# Fitting a nanobody to a Chitinibacter DUF2531 protein

An aspartate offers its backbone for pairing on one strand of the target, a DUF2531 family protein from Chitinibacter. Valines and a leucine lie nearby, with polar loops around them. All structures and outcomes here are computed, and none is measured.

Target sequence: MLISAALFLAVATIPSPTSERDQLRQSEHMYWRAINTQQIDLWMGKEEVWRLTVSPNCPAWPTGNLTLVTRKGHFKRQQSIVANASDSCRLMRIEPQPGSANHSLPTLKVLTVDVNSPKGNNKP

Starting nanobody: QVQLVESGGGLVQTGDSLRLSCAASGRTISSLSVGWFRQAPGKERELVAAILSNSDSAYYADFAKGRFTISRDNAKNMLYLRMSSLKPEDTAVYYCAATRSKSFYSDPKKLQYWGQGTQVTVSS

Backbone model:
Amino acid sequence: MLISAALFLAVATIPSPTSERDQLRQSEHMYWRAINTQQIDLWMGKEEVWRLTVSPNCPAWPTGNLTLVTRKGHFKRQQSIVANASDSCRLMRIEPQPGSANHSLPTLKVLTVDVNSPKGNNKP
Amino acid sequence: QVQLVESGGGLVQTGDSLRLSCAASGRTISSLSVGWFRQAPGKERELVAAILSNSDSAYYADFAKGRFTISRDNAKNMLYLRMSSLKPEDTAVYYCAATRSKSFYSDPKKLQYWGQGTQVTVSS
């Protein structure tokens, strides 16, 4: 007799579509924590936390500092933001995660390589 | 004060390999974010590869992925760029660059420390 396990799963939190971003400006001091194989929480300061979701075919998260790619100082949806990952590893969602701000900052840092602009539109 | 001196450039043939070296002084290279730029005649200086302070991961421009390897030797205070499968379009002056910032930048104006450059010429 199998009952009710699906009932508990029906209460999953759904983030508001209006709270998601297409891009997120980096800050000077960023920290991170892995949530699962496709998600991290990114601290942009003590009280500003964002959940970043990447596509399923990205490399495993490192155990140390994380190197990400920004463009014009921003993390951009639909672009590869994980250094040296394949082009199919892309940032899919950027959502606020205010509940995480009540804890101490993680100790692991995010480092960035900021690249100018995508190919195709950048004429010298 | 940080000083950077490149060496290892030269004339090679299409398909050859070449290793560039950059000797750093004034600070330990592990405390810097470092990288290689190149500038072909009539073109702007462009980022080739970077490795960030206290990080094991590197960033590569698209044209460098699979062909170039950036590395550093903290004991010798050296940065390297190993280039393989060289093509005539890789002909350029190659520059070592560094910053004390946690971010590295493809915009050359945002980097504080530069070497003099070393010429790489790839004949067909």

Numbering is sequential along each chain. The binder's CDR3 pairs with the strand at target T112 and D114, while CDR2 covers the neighboring surface. Each step modifies the current lead, initially this nanobody.

## 1. What does S53G+Y105R+S106A do?

It scores level with the current lead and is not kept. In CDR3, A106 loses serine's side-chain hydrogen bonds but still pairs with the backbone of target D114, and R105 rests on D114 as tyrosine did. CDR2 position 53 only grazes target L111 either way.

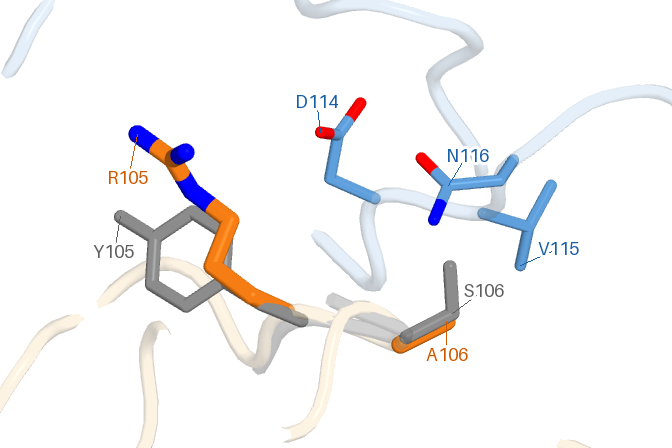
S106A and Y105R near target D114, V115 and N116, with old side chains gray, new ones orange and target residues blue. Each close-up shows one of several predicted models, with close polar atoms joined by dashes; only those that persist from model to model count as bonds in the text.

## 2. How does L52H+Y59T+S103H fare?

It scores far below the current lead, with no reliable pose. Binder L52 and Y59 had covered a greasy patch around target V113, and S103 had hydrogen-bonded to target Q26 and T112. Polar replacements may suit that patch poorly, but no substitution is isolated.

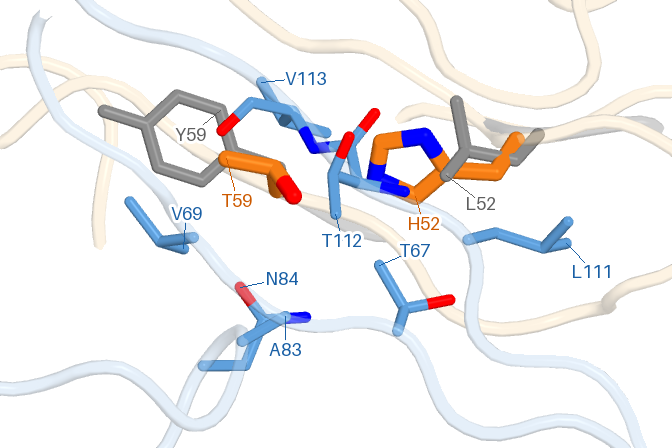
L52H and Y59T laid onto the earlier pose, near target T67, V69, L111 and V113.

## 3. What comes of A58L+Y59D+S103G?

The variant falls far below the current lead and cannot be placed with confidence. It enlarges the residue whose backbone bonded to target N84, puts a charge where tyrosine met valines, and removes a bonding hydroxyl from CDR3. Any could contribute.

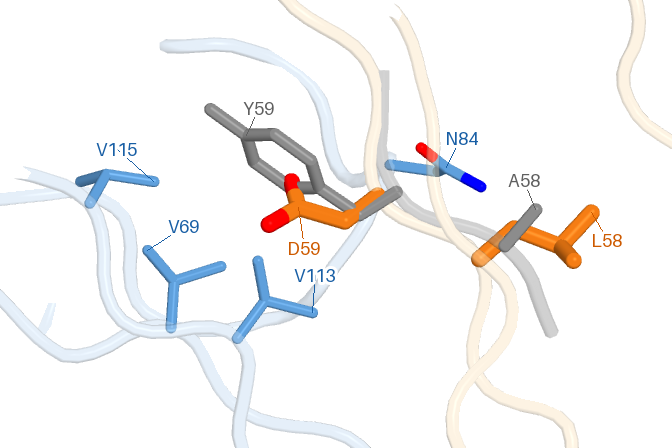
Y59D and A58L laid onto the earlier pose, near target V69, N84, V113 and V115.

## 4. What happens with F104H?

Alone, it scores far below the current lead, leaving the pose uncertain. Binder F104 had paired with target T112 and D114 through backbone atoms that histidine also has, so the contacts do not explain this. The phenyl ring may support CDR3's shape.

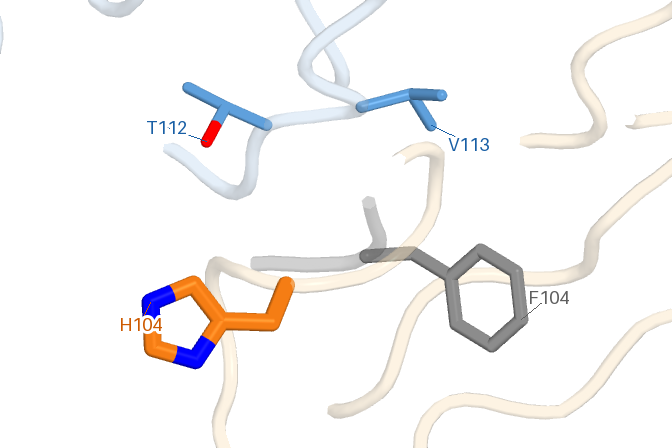
F104H laid onto the earlier pose, beside target T112 and V113.

## 5. Where does L52F+F104Q+S106D land?

Far below the current lead, again without a dependable pose. Both CDR3 residues that paired with target D114 change, and a bulkier ring replaces the leucine against target L111 and V113. Their effects cannot be separated.

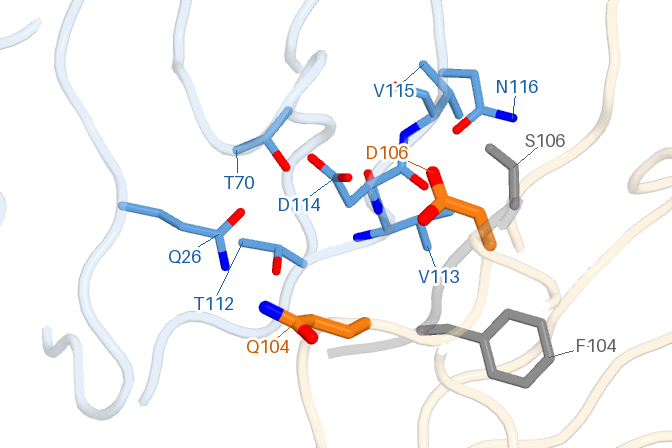
S106D and F104Q laid onto the earlier pose, along target T112 to N116.

## 6. What does S106E do?

It scores above the current lead and is carried forward. Glutamate keeps the backbone pairing with target D114, lies against V115 and N116, and bonds to N116's backbone. Its longer reach may help, as may new packing of binder Y59 on target A83, although binder S55 loses its bond to target T67.

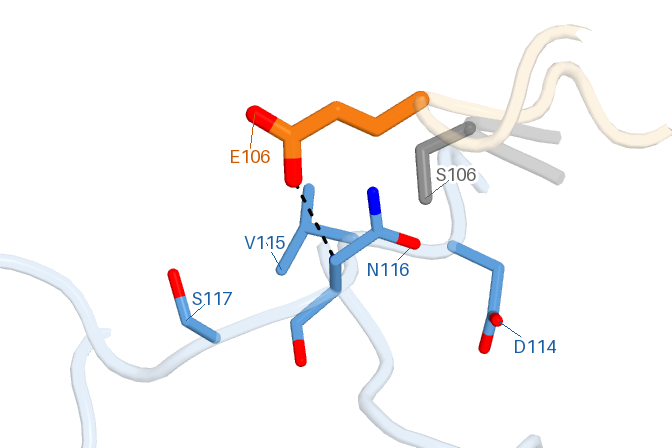
S106E beside target D114, V115, N116 and S117.

## 7. How does S57N+Y105N+K110W compare?

It scores far below the current lead. Binder N57 bonds to target T67 and N105 to target D114, while W110 finds no lasting partner. The pose moves, and binder residues 58 to 60 lose contacts with target A83 and N84. Which substitution drives the drop is unclear.

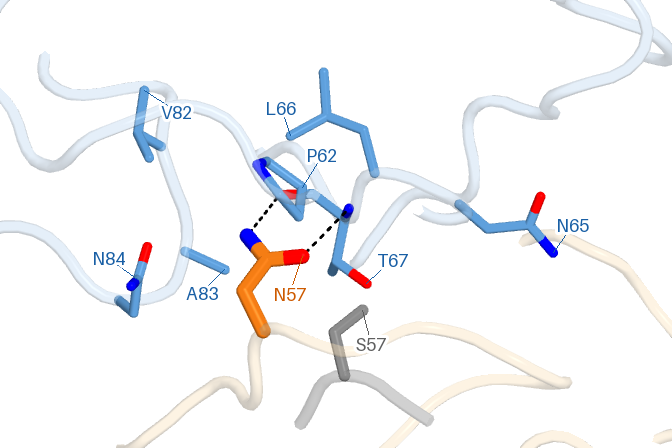
S57N near target N65, T67, A83 and N84.

## 8. What about S57N+Y105S+D107N?

This combination scores above the current lead and replaces it. Binder N57 again packs against and bonds to target T67, and S53 and S55 gain bonds to target N65, though contacts with A83 and N84 are lost. In CDR3, S105 only brushes the target and N107 has no steady contact. Since steps 7 and 8 share S57N, the accompanying substitutions evidently matter.

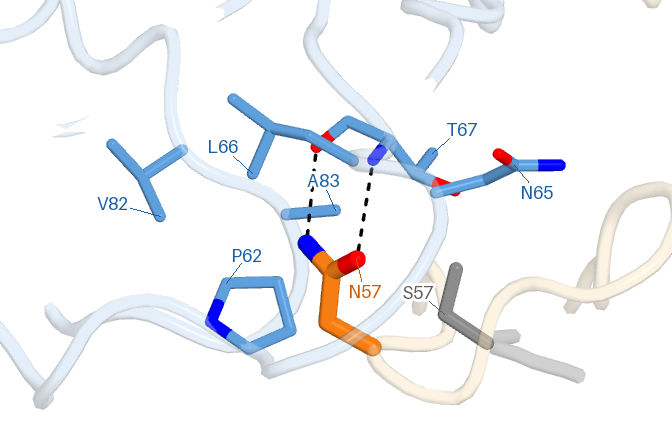
S57N near target N65, L66 and T67.

## 9. What follows from L52Y+N54H+N57Q?

The result is far below the current lead, with no trustworthy pose. All three CDR2 side chains grow, including the leucine on the greasy patch and the asparagine bonded to target T67. Crowding is plausible but unproven.

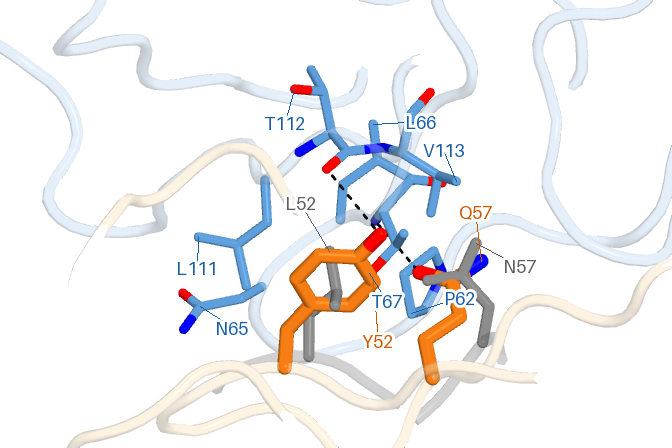
N57Q and L52Y near target N65, T67, L111 and V113.

## 10. How does A50P+N57D+F104V turn out?

It scores far below the current lead. Binder P50 packs against target V113 and V104 retains the strand pairing, but D57 scarcely reaches target T67. CDR2 trades its bonds to target N65 for contacts with A83 and N84. Aspartate lacks asparagine's side-chain donor, which may be part of the cause.

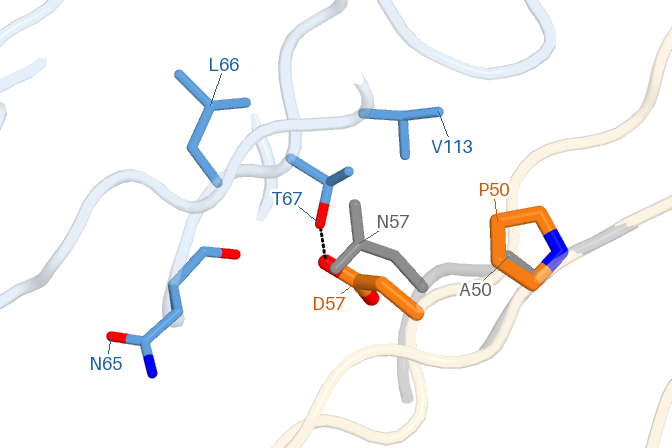
N57D and A50P near target N65, T67 and V113, with the old binder laid onto the new pose.

## 11. What does Y59T do alone?

It drops far below the current lead, and no convincing pose emerges. Binder Y59 had spanned target V69 and V113, and threonine is probably too short to cover them. This substitution could be enough to account for step 2.

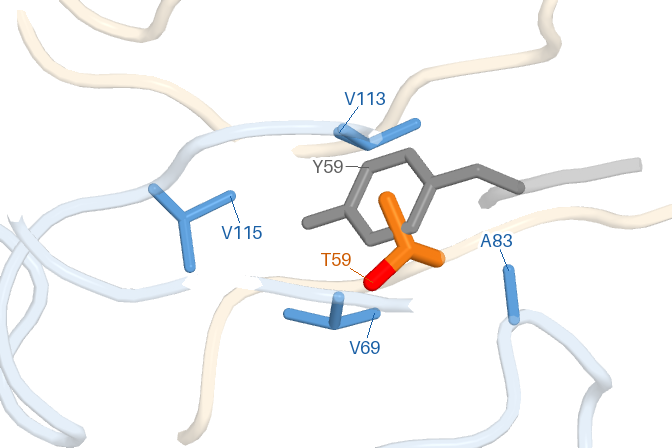
Y59T near target V69, A83, V113 and V115.

## 12. Where does S55L land?

Below the current lead. Binder S55 had hydrogen-bonded to target T67 and the backbone of N65, whereas leucine has no hydroxyl and makes no steady contact. Neighboring CDR2 bonds also disappear, and gains at target N84 and Q26 apparently do not compensate.

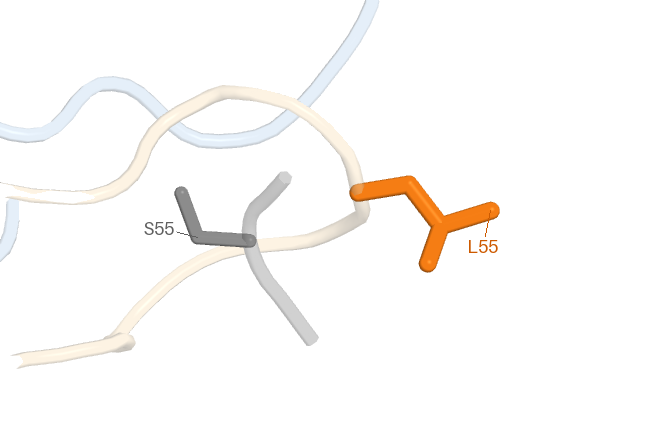
S55L, with the old binder laid onto the new pose and no target residue close enough to draw.

## 13. What does S53R change?

It scores about even with the current lead, which stays. Binder position 53 bonds to target N65 through its backbone, and arginine preserves that bond, so the side chain seems to matter little.

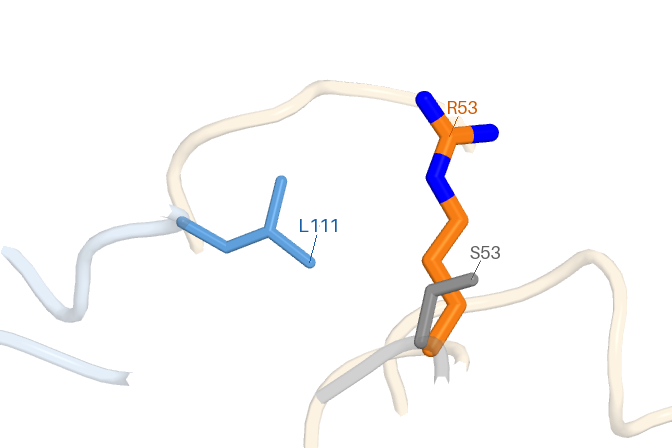
S53R near target L111.

## 14. How does A58L fare alone?

It scores far below the current lead. Binder L58 still bonds to target N84, but no longer backbone to backbone. Binder N57 gains contacts, while S53 and S55 lose bonds to target N65 and L52 leaves target T112. The extra bulk probably unsettles CDR2.

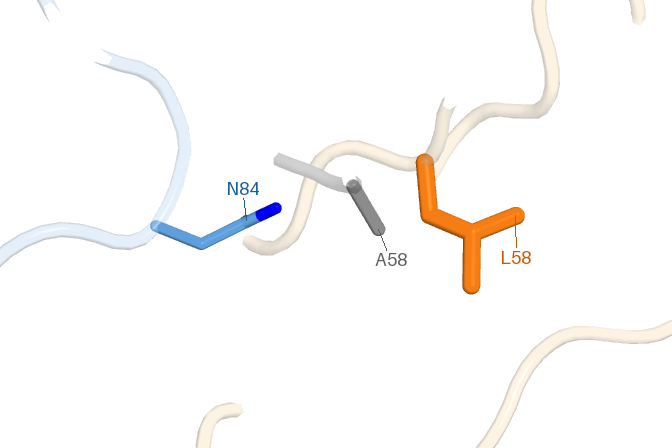
A58L beside target N84.

## 15. What happens with K102D?

The variant scores above the current lead and takes its place. In CDR3, K102 had put a positive charge beside target K109. Aspartate forms a salt bridge there and a hydrogen bond to target H29, while keeping the contacts with L111 and T112. Relief of charge repulsion is a likely reason.

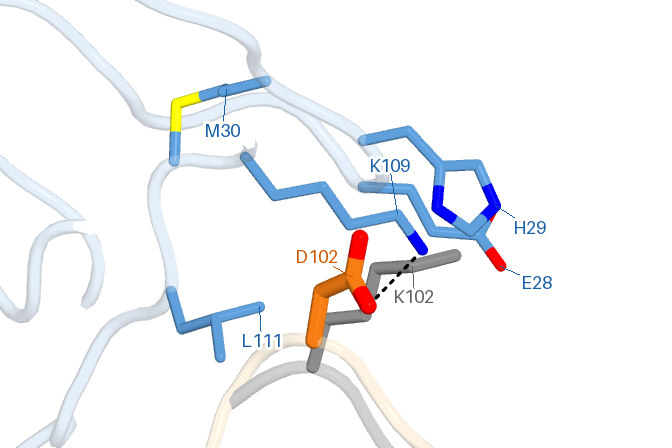
K102D near target H29, K109 and L111.

## 16. What does D102Y do?

It ties with the current lead, so aspartate remains. Tyrosine gives up the salt bridge and instead rests on target Q26, S27, E28 and M30, still pairing with T112. Either this packing compensates, or removing the lysine was the main gain of step 15.

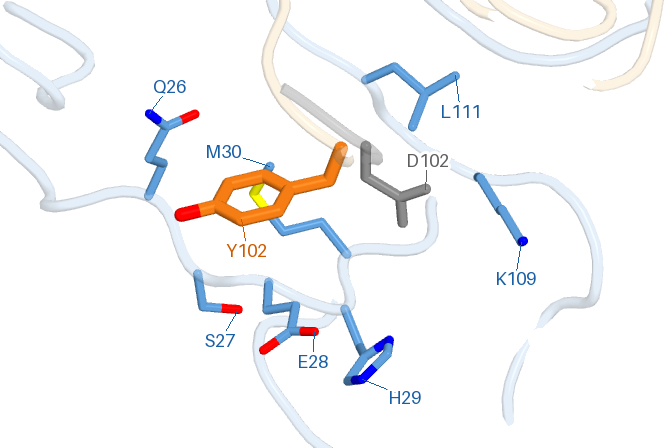
D102Y near target Q26, S27, E28, M30 and K109.

## 17. How does S105D compare?

It scores much the same as the current lead and is not adopted. Serine only skimmed target D114, and aspartate now sets a like charge nearby without evident cost. Exposure to water may soften the repulsion.

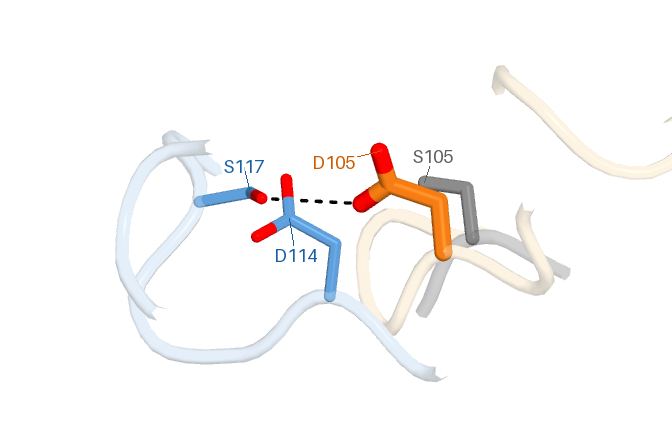
S105D near target D114 and S117.

## 18. What comes of A58T?

It scores below the current lead. As with leucine, the bond to target N84 is no longer between two backbones. The pose shifts, binder S53 and N54 lose bonds to target N65, and L52 leaves target T112. Even a modest branch seems too much here.

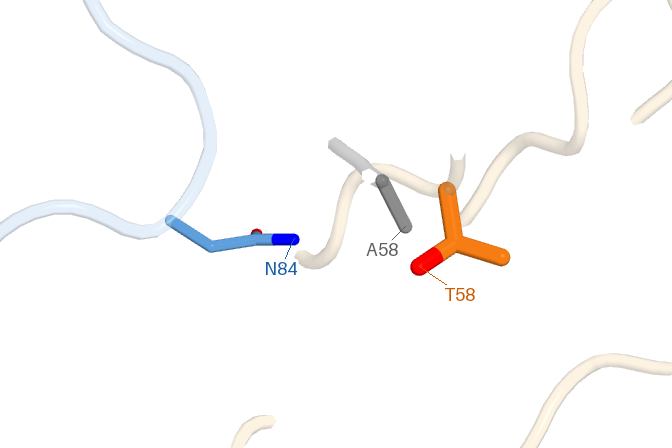
A58T beside target N84.

## Which design scores highest?

The design from step 15 carries S57N+K102D+Y105S+S106E+D107N. It scores far above the starting nanobody, and its interface is predicted with confidence.

Final sequence: QVQLVESGGGLVQTGDSLRLSCAASGRTISSLSVGWFRQAPGKERELVAAILSNSDNAYYADFAKGRFTISRDNAKNMLYLRMSSLKPEDTAVYYCAATRSDSFSENPKKLQYWGQGTQVTVSS

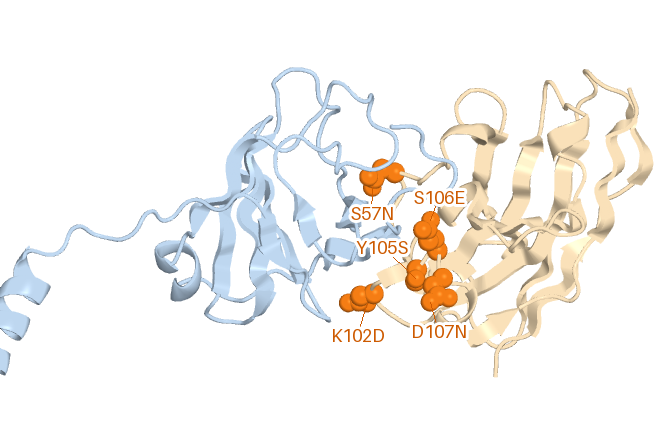
The final complex, with the target pale blue, the binder pale orange and side chains that differ from the start as orange spheres.

## What does this target want from a binder?

The predictions favor a CDR3 that pairs with the backbone of target T112 and D114 through binder positions 102, 104 and 106. They prefer phenylalanine at 104 and glutamate at 106. Position 102, near target K109, does well with aspartate or tyrosine.

In CDR2, they favor Y59 across the target's valines and L52 on the patch around L111 and V113, though L52 is only ever replaced alongside other substitutions. The polar edge at target N65, T67 and N84 suits small side chains: serine at 55, alanine at 58 and, in the favored combination, asparagine at 57. Binder positions 53 and 105 appear more tolerant.

The choices predicted to be unfavorable are lysine at 102, histidine at 104, threonine at 59, leucine at 55, and branched side chains at 58.